Mutating a minibinder against a universal stress protein

The target is a universal stress protein from Chloroflexota.

Target sequence: MFHKILVAVDGSPTSSRAIDAAVDIAKHYNAKLCLLHAFPHVSDLLGTPEYERLLETRMLIGQSLIEAARTQVGDQADVDVQLLEGPPAQAILRVAEEENFDLIVMGSRGHSTLVGLLLGSVSNTVVQRAHCPVLVVH

Starting binder sequence: METKEIELEDESGKKVATGILTVREDGKFENLRISGFYEDEEDPKQELFYNLEEYKEINPNMTGEELLEALKKLMREVYERLKQ

This is the structural model for those sequences.
Amino acid sequence: MFHKILVAVDGSPTSSRAIDAAVDIAKHYNAKLCLLHAFPHVSDLLGTPEYERLLETRMLIGQSLIEAARTQVGDQADVDVQLLEGPPAQAILRVAEEENFDLIVMGSRGHSTLVGLLLGSVSNTVVQRAHCPVLVVH
Amino acid sequence: METKEIELEDESGKKVATGILTVREDGKFENLRISGFYEDEEDPKQELFYNLEEYKEINPNMTGEELLEALKKLMREVYERLKQ
Repeated sequence: MFHKILVAVDGSPTSSRAIDAAVDIAKHYNAKLCLLHAFPHVSDLLGTPEYERLLETRMLIGQSLIEAARTQVGDQADVDVQLLEGPPAQAILRVAEEENFDLIVMGSRGHSTLVGLLLGSVSNTVVQRAHCPVLVVH
Repeated sequence: METKEIELEDESGKKVATGILTVREDGKFENLRISGFYEDEEDPKQELFYNLEEYKEINPNMTGEELLEALKKLMREVYERLKQ
């Protein structure tokens, strides 16, 4: 049923639970996983030195998040990683469609979302627009 | 928009999933939200969302009974595969 699974990663607790859910599904279907983290565009309006510092910081944070997520998967599933700059919902939707993913797995909220069963802005946009099913983990 | 609720039960009559169908103002089906339940928990641990504009087995010409059966079939397939 599911053979190519895209997992959105942001380092939050719900994101970590989403990885575990994706691993369970991948084991069951012998599916391939792709862990995707997208960070917001870095504005060049701050000038060159500030732009470079902010970009480097976001890239280091993103690399750390992806490394931790990859370690969490370990050898339990066949896994690739992607780190992208751009609005997260749009990045998730584009990668899922262009690379023919048949399931998106993500946490219900990121770091700033309120407690409960409410969806954050990224997950809400993804569930509304995705071409494939979206599994939301709380 | 309007929502309709659908329940899925196991062979013993225990509720194992609920579906919430969202219908647009023009009568077209927008999405199906499937919530699975474990061990008598009130809140779902996971929810699966289908964009029904992309799911060809559901169309606007179905009768109410045909629609209900198609949605229950989808919910059962999804629930059983995710649980196992």

All structures and effects described here come from computational prediction and may not match real binding.

With D43M/E47V, the binder is predicted to hold the target far less firmly than the starting design, which is the first reference. In that reference, the binder's loop residue D43 rests against target L117, while its strand residue E47 pairs backbone to backbone with target V136 and hydrogen-bonds to target H138. The mutant cannot be placed reliably on the target. Valine lacks a polar group to offer H138, which may contribute, but either mutation could be responsible. Neither is kept.

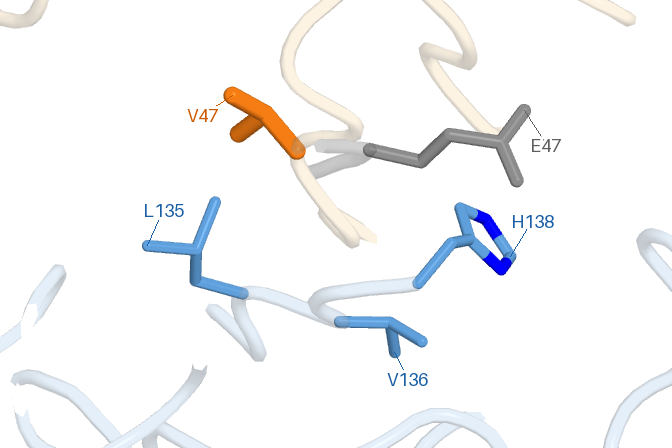
E47V overlaid on the reference pose near target L135, V136 and H138, with the old side chain in gray, the new one in orange and target residues in blue. Here and below, any dashes link polar atoms that lie close in one sampled model; the discussion ignores those that don't recur across predictions.

Consider N31Q/L48V, which is expected to improve binding greatly. On the binder strand that pairs with the target, L48 spreads across target P133, V134 and L135, whereas V48 touches only L135. On another strand, N31 has no lasting contact, and the longer Q31 just grazes target V127 and Q128. Valine is compact and favors strand geometry, so it may let the paired strands settle together, although this design cannot divide the credit between the mutations. Both enter the new reference.

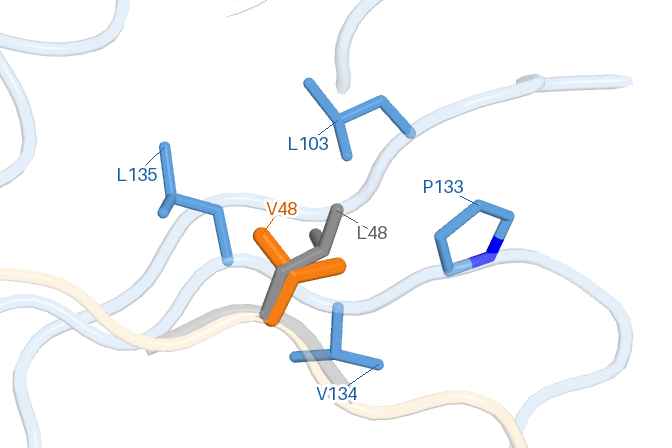
L48V beside target L103, P133, V134 and L135.

Carrying E47I, the binder is severely impaired in predicted binding relative to the reference. E47 pairs with the backbone of target V136 and both touches and hydrogen-bonds to target H138. I47 instead lies against target L135 and V137, and the binder adopts a different pose. The polar link to H138 probably helps hold the strands in register, which a hydrocarbon side chain cannot do in the same way. E47 stays.

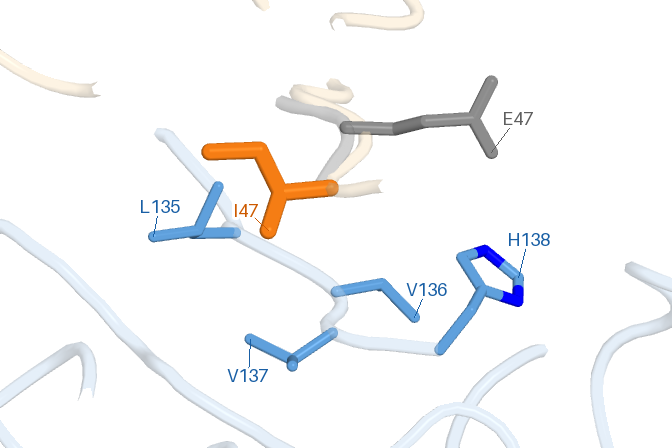
E47I beside target L135, V136, V137 and H138.

With R24D, the modelled binder holds the target about as firmly as the reference does. Neither residue at this loop position keeps any contact with the target, which may be why reversing the charge matters so little. Elsewhere, binder Q31 and N51 gain hydrogen bonds to the backbone of target V127, and binder P44 meets target L117, without evident benefit. The mutation is not carried forward.

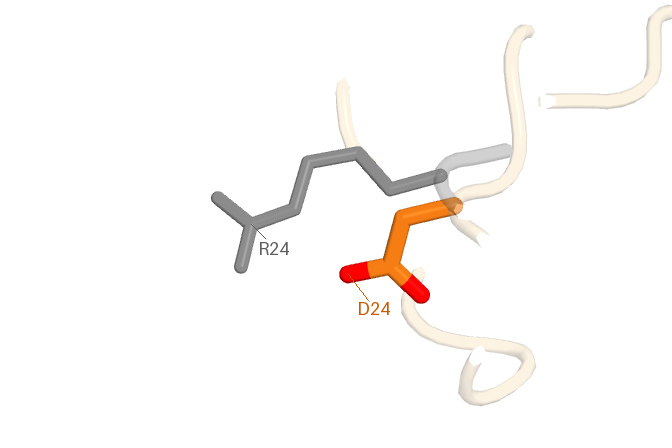
R24D, with no target residue close enough to show.

Consider Q46E, which is predicted to worsen binding sharply. Binder Q46, on the pairing strand, leans on target L135, but with glutamate there no dependable complex emerges. The two side chains are nearly the same shape, so negative charge is the likely cause. A carboxylate may be unwelcome beside this hydrophobic surface, in a stretch of the binder that is already acidic. Q46 is retained.

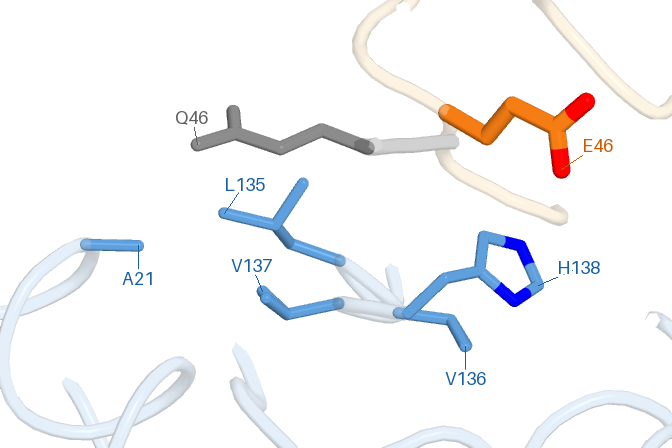
Q46E overlaid on the reference pose near target A21, L135 and V137.

Carrying E54L/Q84N, the binder is greatly impaired in computed binding. Loop residue 54 rests against target H131 as either glutamate or leucine. At the binder's C terminus, Q84 touches target H28, a contact that the shorter N84 does not maintain. Binder R81 now meets H28 and hydrogen-bonds to it, while binder F49 loses its contact with target L119. Leucine may suit the polar surroundings of H131 poorly, but the loss cannot be assigned to one mutation. The reference is unchanged.

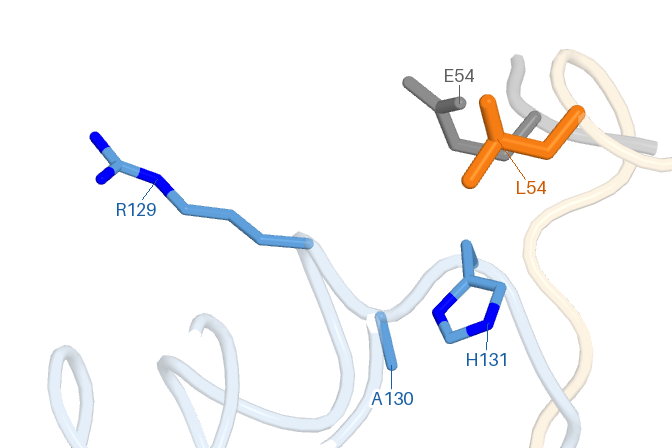
E54L beside target R129, A130 and H131.

With R33E/E80V, the binder is expected to hold the target much less firmly. Neither R33, on a binder strand, nor E80, on the binder helix, has a persistent target contact in the reference, yet the mutant's position on the target becomes uncertain. Direct contacts do not explain the loss, and the two mutations cannot be separated here. Both are discarded.

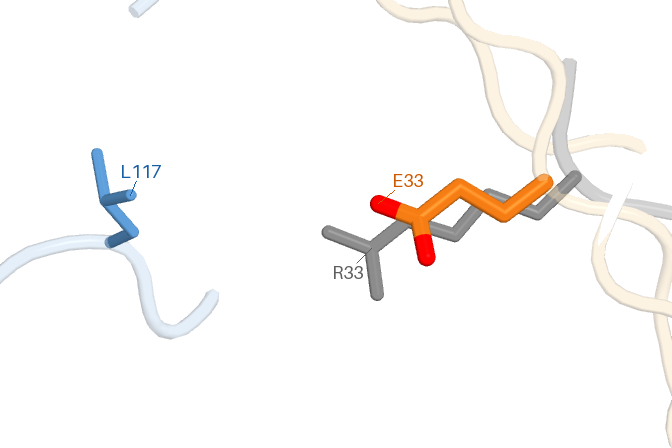
R33E overlaid on the reference pose near target L117.

Consider R33I, which is predicted to weaken binding severely. The arginine has no lasting target contact to lose, but once again the mutant has no reliable placement. Since this single mutation is enough, removing R33 could also account for the previous result. The arginine may support the binder's own fold or offset its many acidic residues, though the interface contacts cannot confirm either idea. R33 remains.

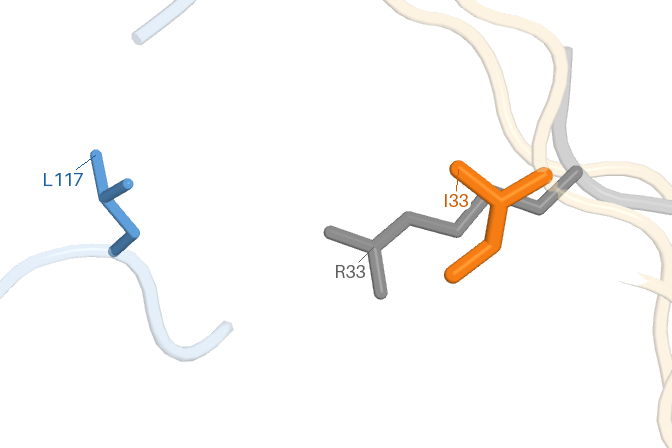
R33I overlaid on the reference pose near target L117.

Carrying Y50F, the binder is improved in predicted binding relative to the reference. Residue 50 lies on the pairing strand, and its ring sits against target P133 both before and after the mutation. Aromatic rings pack well on proline, and removing the hydroxyl may preserve that packing while lowering the cost of shedding water. The neighboring binder residue F49 loses its contact with target L119, which therefore seems dispensable. Y50F joins N31Q/L48V in the new reference.

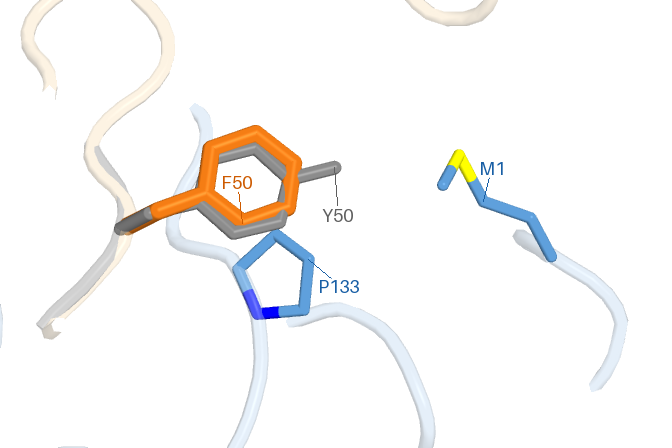
Y50F beside target M1 and P133.

With V48L, the modelled binder holds the target far less firmly. Restoring the original leucine extends this strand position's contacts from target L135 alone to P133, V134 and L135, and binder Q31 and N51 gain hydrogen bonds to the backbone of target V127. More contacts evidently need not mean a better fit. Leucine may crowd the junction between the strands, where the smaller, beta-branched valine sits comfortably. Because this design isolates position 48, it suggests that L48V supplies much of the gain from N31Q/L48V. V48 is kept.

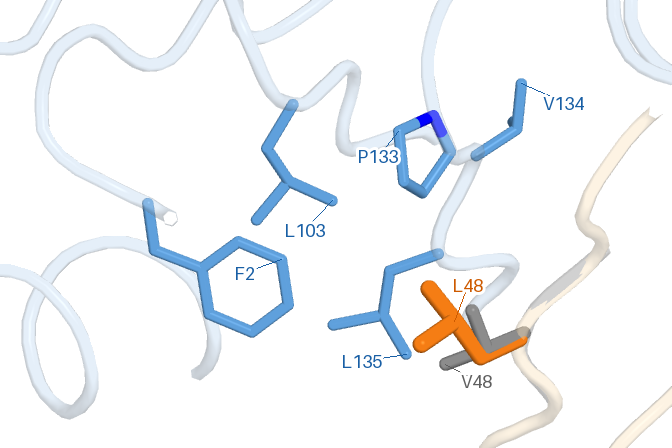
V48L beside target F2, L103, P133, V134 and L135.

Consider E5K, which is expected to leave binding about where it is. Position 5 lies on the binder's first strand and has no stable target contact with either side chain, so its charge probably matters little to the interface. A backbone hydrogen bond appears between binder E80 and target Y29, to no clear advantage. The reference keeps E5.

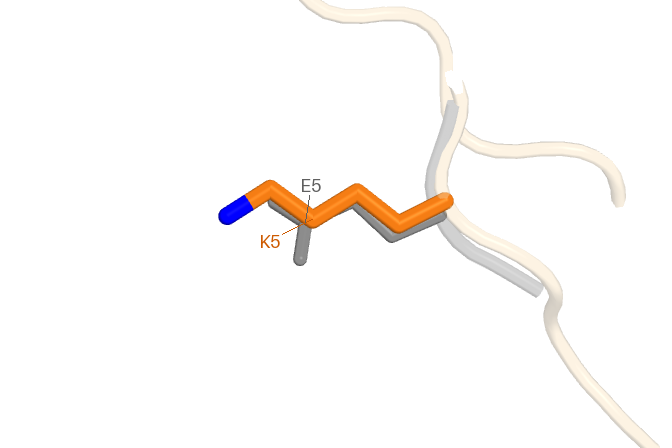
E5K, with no target residue near enough to show.

Carrying Q46K, the binder is essentially unchanged in computed binding. On the pairing strand, K46 lies against target L135 just as Q46 does, presumably through the hydrocarbon part of its side chain. Binder P44 also meets target V137, and binder E80 gains a backbone hydrogen bond with target Y29. Set beside Q46E, this result suggests that the position tolerates a positive charge but not a negative one. The mutation is not adopted.

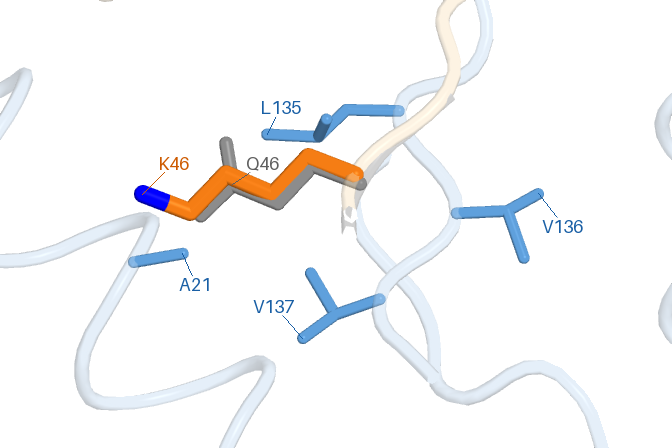
Q46K beside target A21, L135, V136 and V137.

With R81N, the binder is predicted to hold the target less firmly. From the binder helix, R81 reaches across target M1, F2 and Y29 and hydrogen-bonds to the backbone of M1. N81 keeps only the contact with F2. Asparagine is probably too short to lie along these nonpolar and aromatic side chains while also reaching the target backbone. R81 stays.

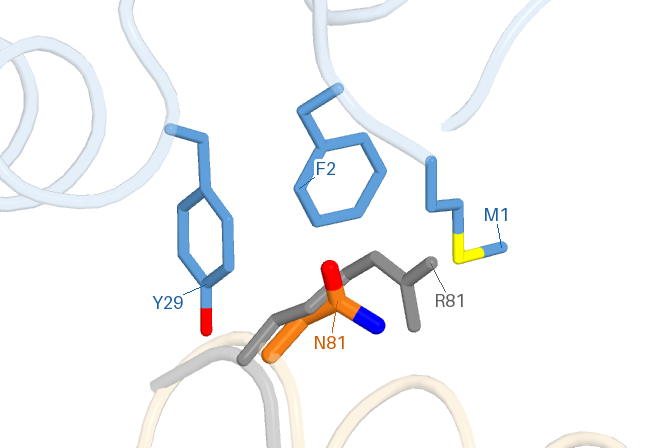
R81N beside target M1, F2 and Y29.

Consider V48L/E54K, which is expected to worsen binding greatly. On the pairing strand, L48 again adds target P133 and V134 to its contact with L135, while binder L82 loses its own contact with L135. In the loop, K54 touches target H131 as E54 does. V48L alone produces a large loss, so this design says little about lysine at position 54. Neither mutation is carried forward.

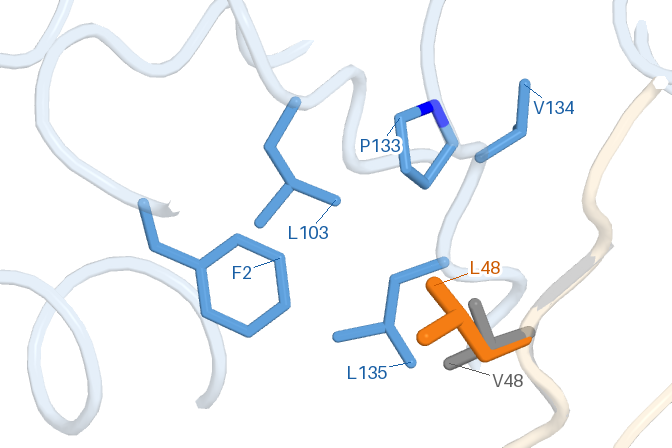
V48L, from the V48L/E54K design, beside target F2, L103, P133, V134 and L135.

Carrying E54D, the binder is about equal to the reference in predicted binding. The shorter loop side chain keeps its negative charge but no longer stays against target H131, while binder Q31 and N51 gain hydrogen bonds to the backbone of target V127. Either the H131 contact contributes little or the new bonds compensate for it. E54 is retained.

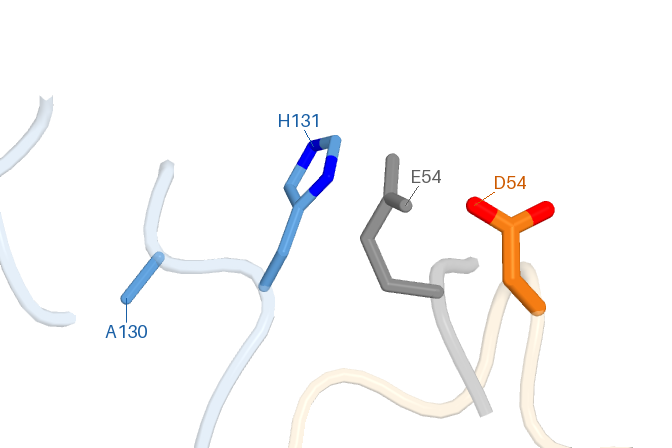
E54D near target A130 and H131.

With V48L/R81S, the modelled binder holds the target much less firmly. L48 once more covers target P133, V134 and L135 in place of L135 alone. On the helix, S81 still touches target Y29 but gives up the arginine's contacts with M1 and F2, including the hydrogen bond. Binder N51 shifts a hydrogen bond from the backbone of target Q128 to that of V127. Both mutations may contribute, given the results of V48L and R81N, although serine is not tested alone. Neither is kept.

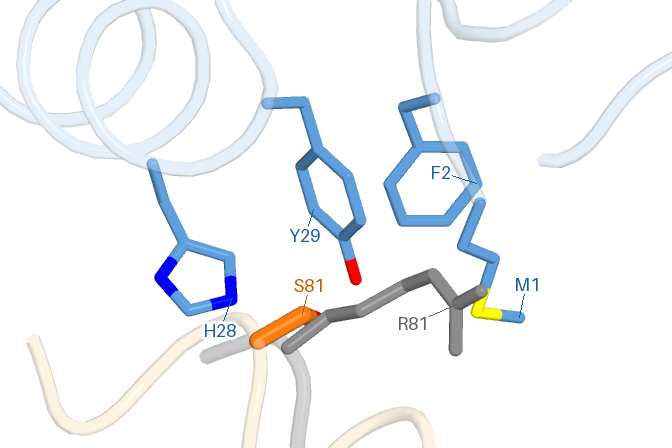
R81S beside target M1, F2, H28 and Y29.

The best design overall carries N31Q/L48V/Y50F. It is predicted to bind far better than the starting design, and its interface is modelled with confidence.

Final binder sequence: METKEIELEDESGKKVATGILTVREDGKFEQLRISGFYEDEEDPKQEVFFNLEEYKEINPNMTGEELLEALKKLMREVYERLKQ

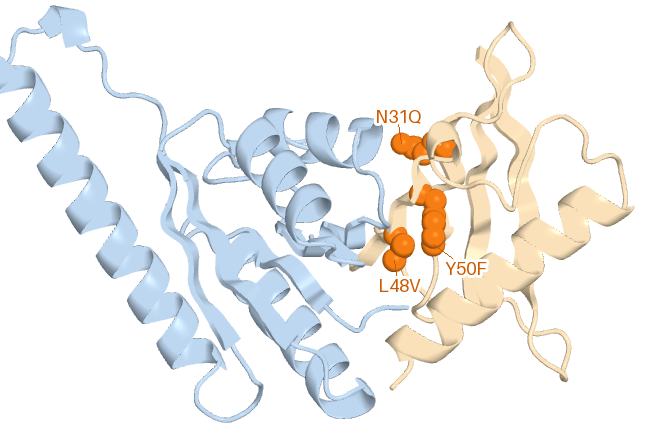
The final complex, with the target in pale blue, the binder in pale orange and the side chains changed by N31Q/L48V/Y50F as orange spheres.

Against this target, the predictions favor a binder that lays a strand alongside the target's C-terminal strand, with the backbones of binder K45, E47 and F49 bonded to target H138, V136 and V134, respectively. Along that strand, they favor glutamine or lysine at 46, a glutamate at 47 that can hydrogen-bond to target H138, a compact valine at 48 against target L135, and phenylalanine over tyrosine at 50 against target P133. Binder F49 covers target V127 and V136, and N51 bonds to the backbone of target Q128 and A130, although neither is tested by mutation.

The binder helix supplies a second patch, where a long arginine at 81 is favored across target M1, F2 and Y29, next to L82 on target I25 and L135. The predictions disfavor glutamate at 46, branched hydrophobic residues at 47, leucine at 48 and short side chains at 81, as well as the pair E54L/Q84N. They also favor keeping R33, despite its lack of a lasting target contact, whereas binder positions 5 and 24 tolerate a reversal of charge.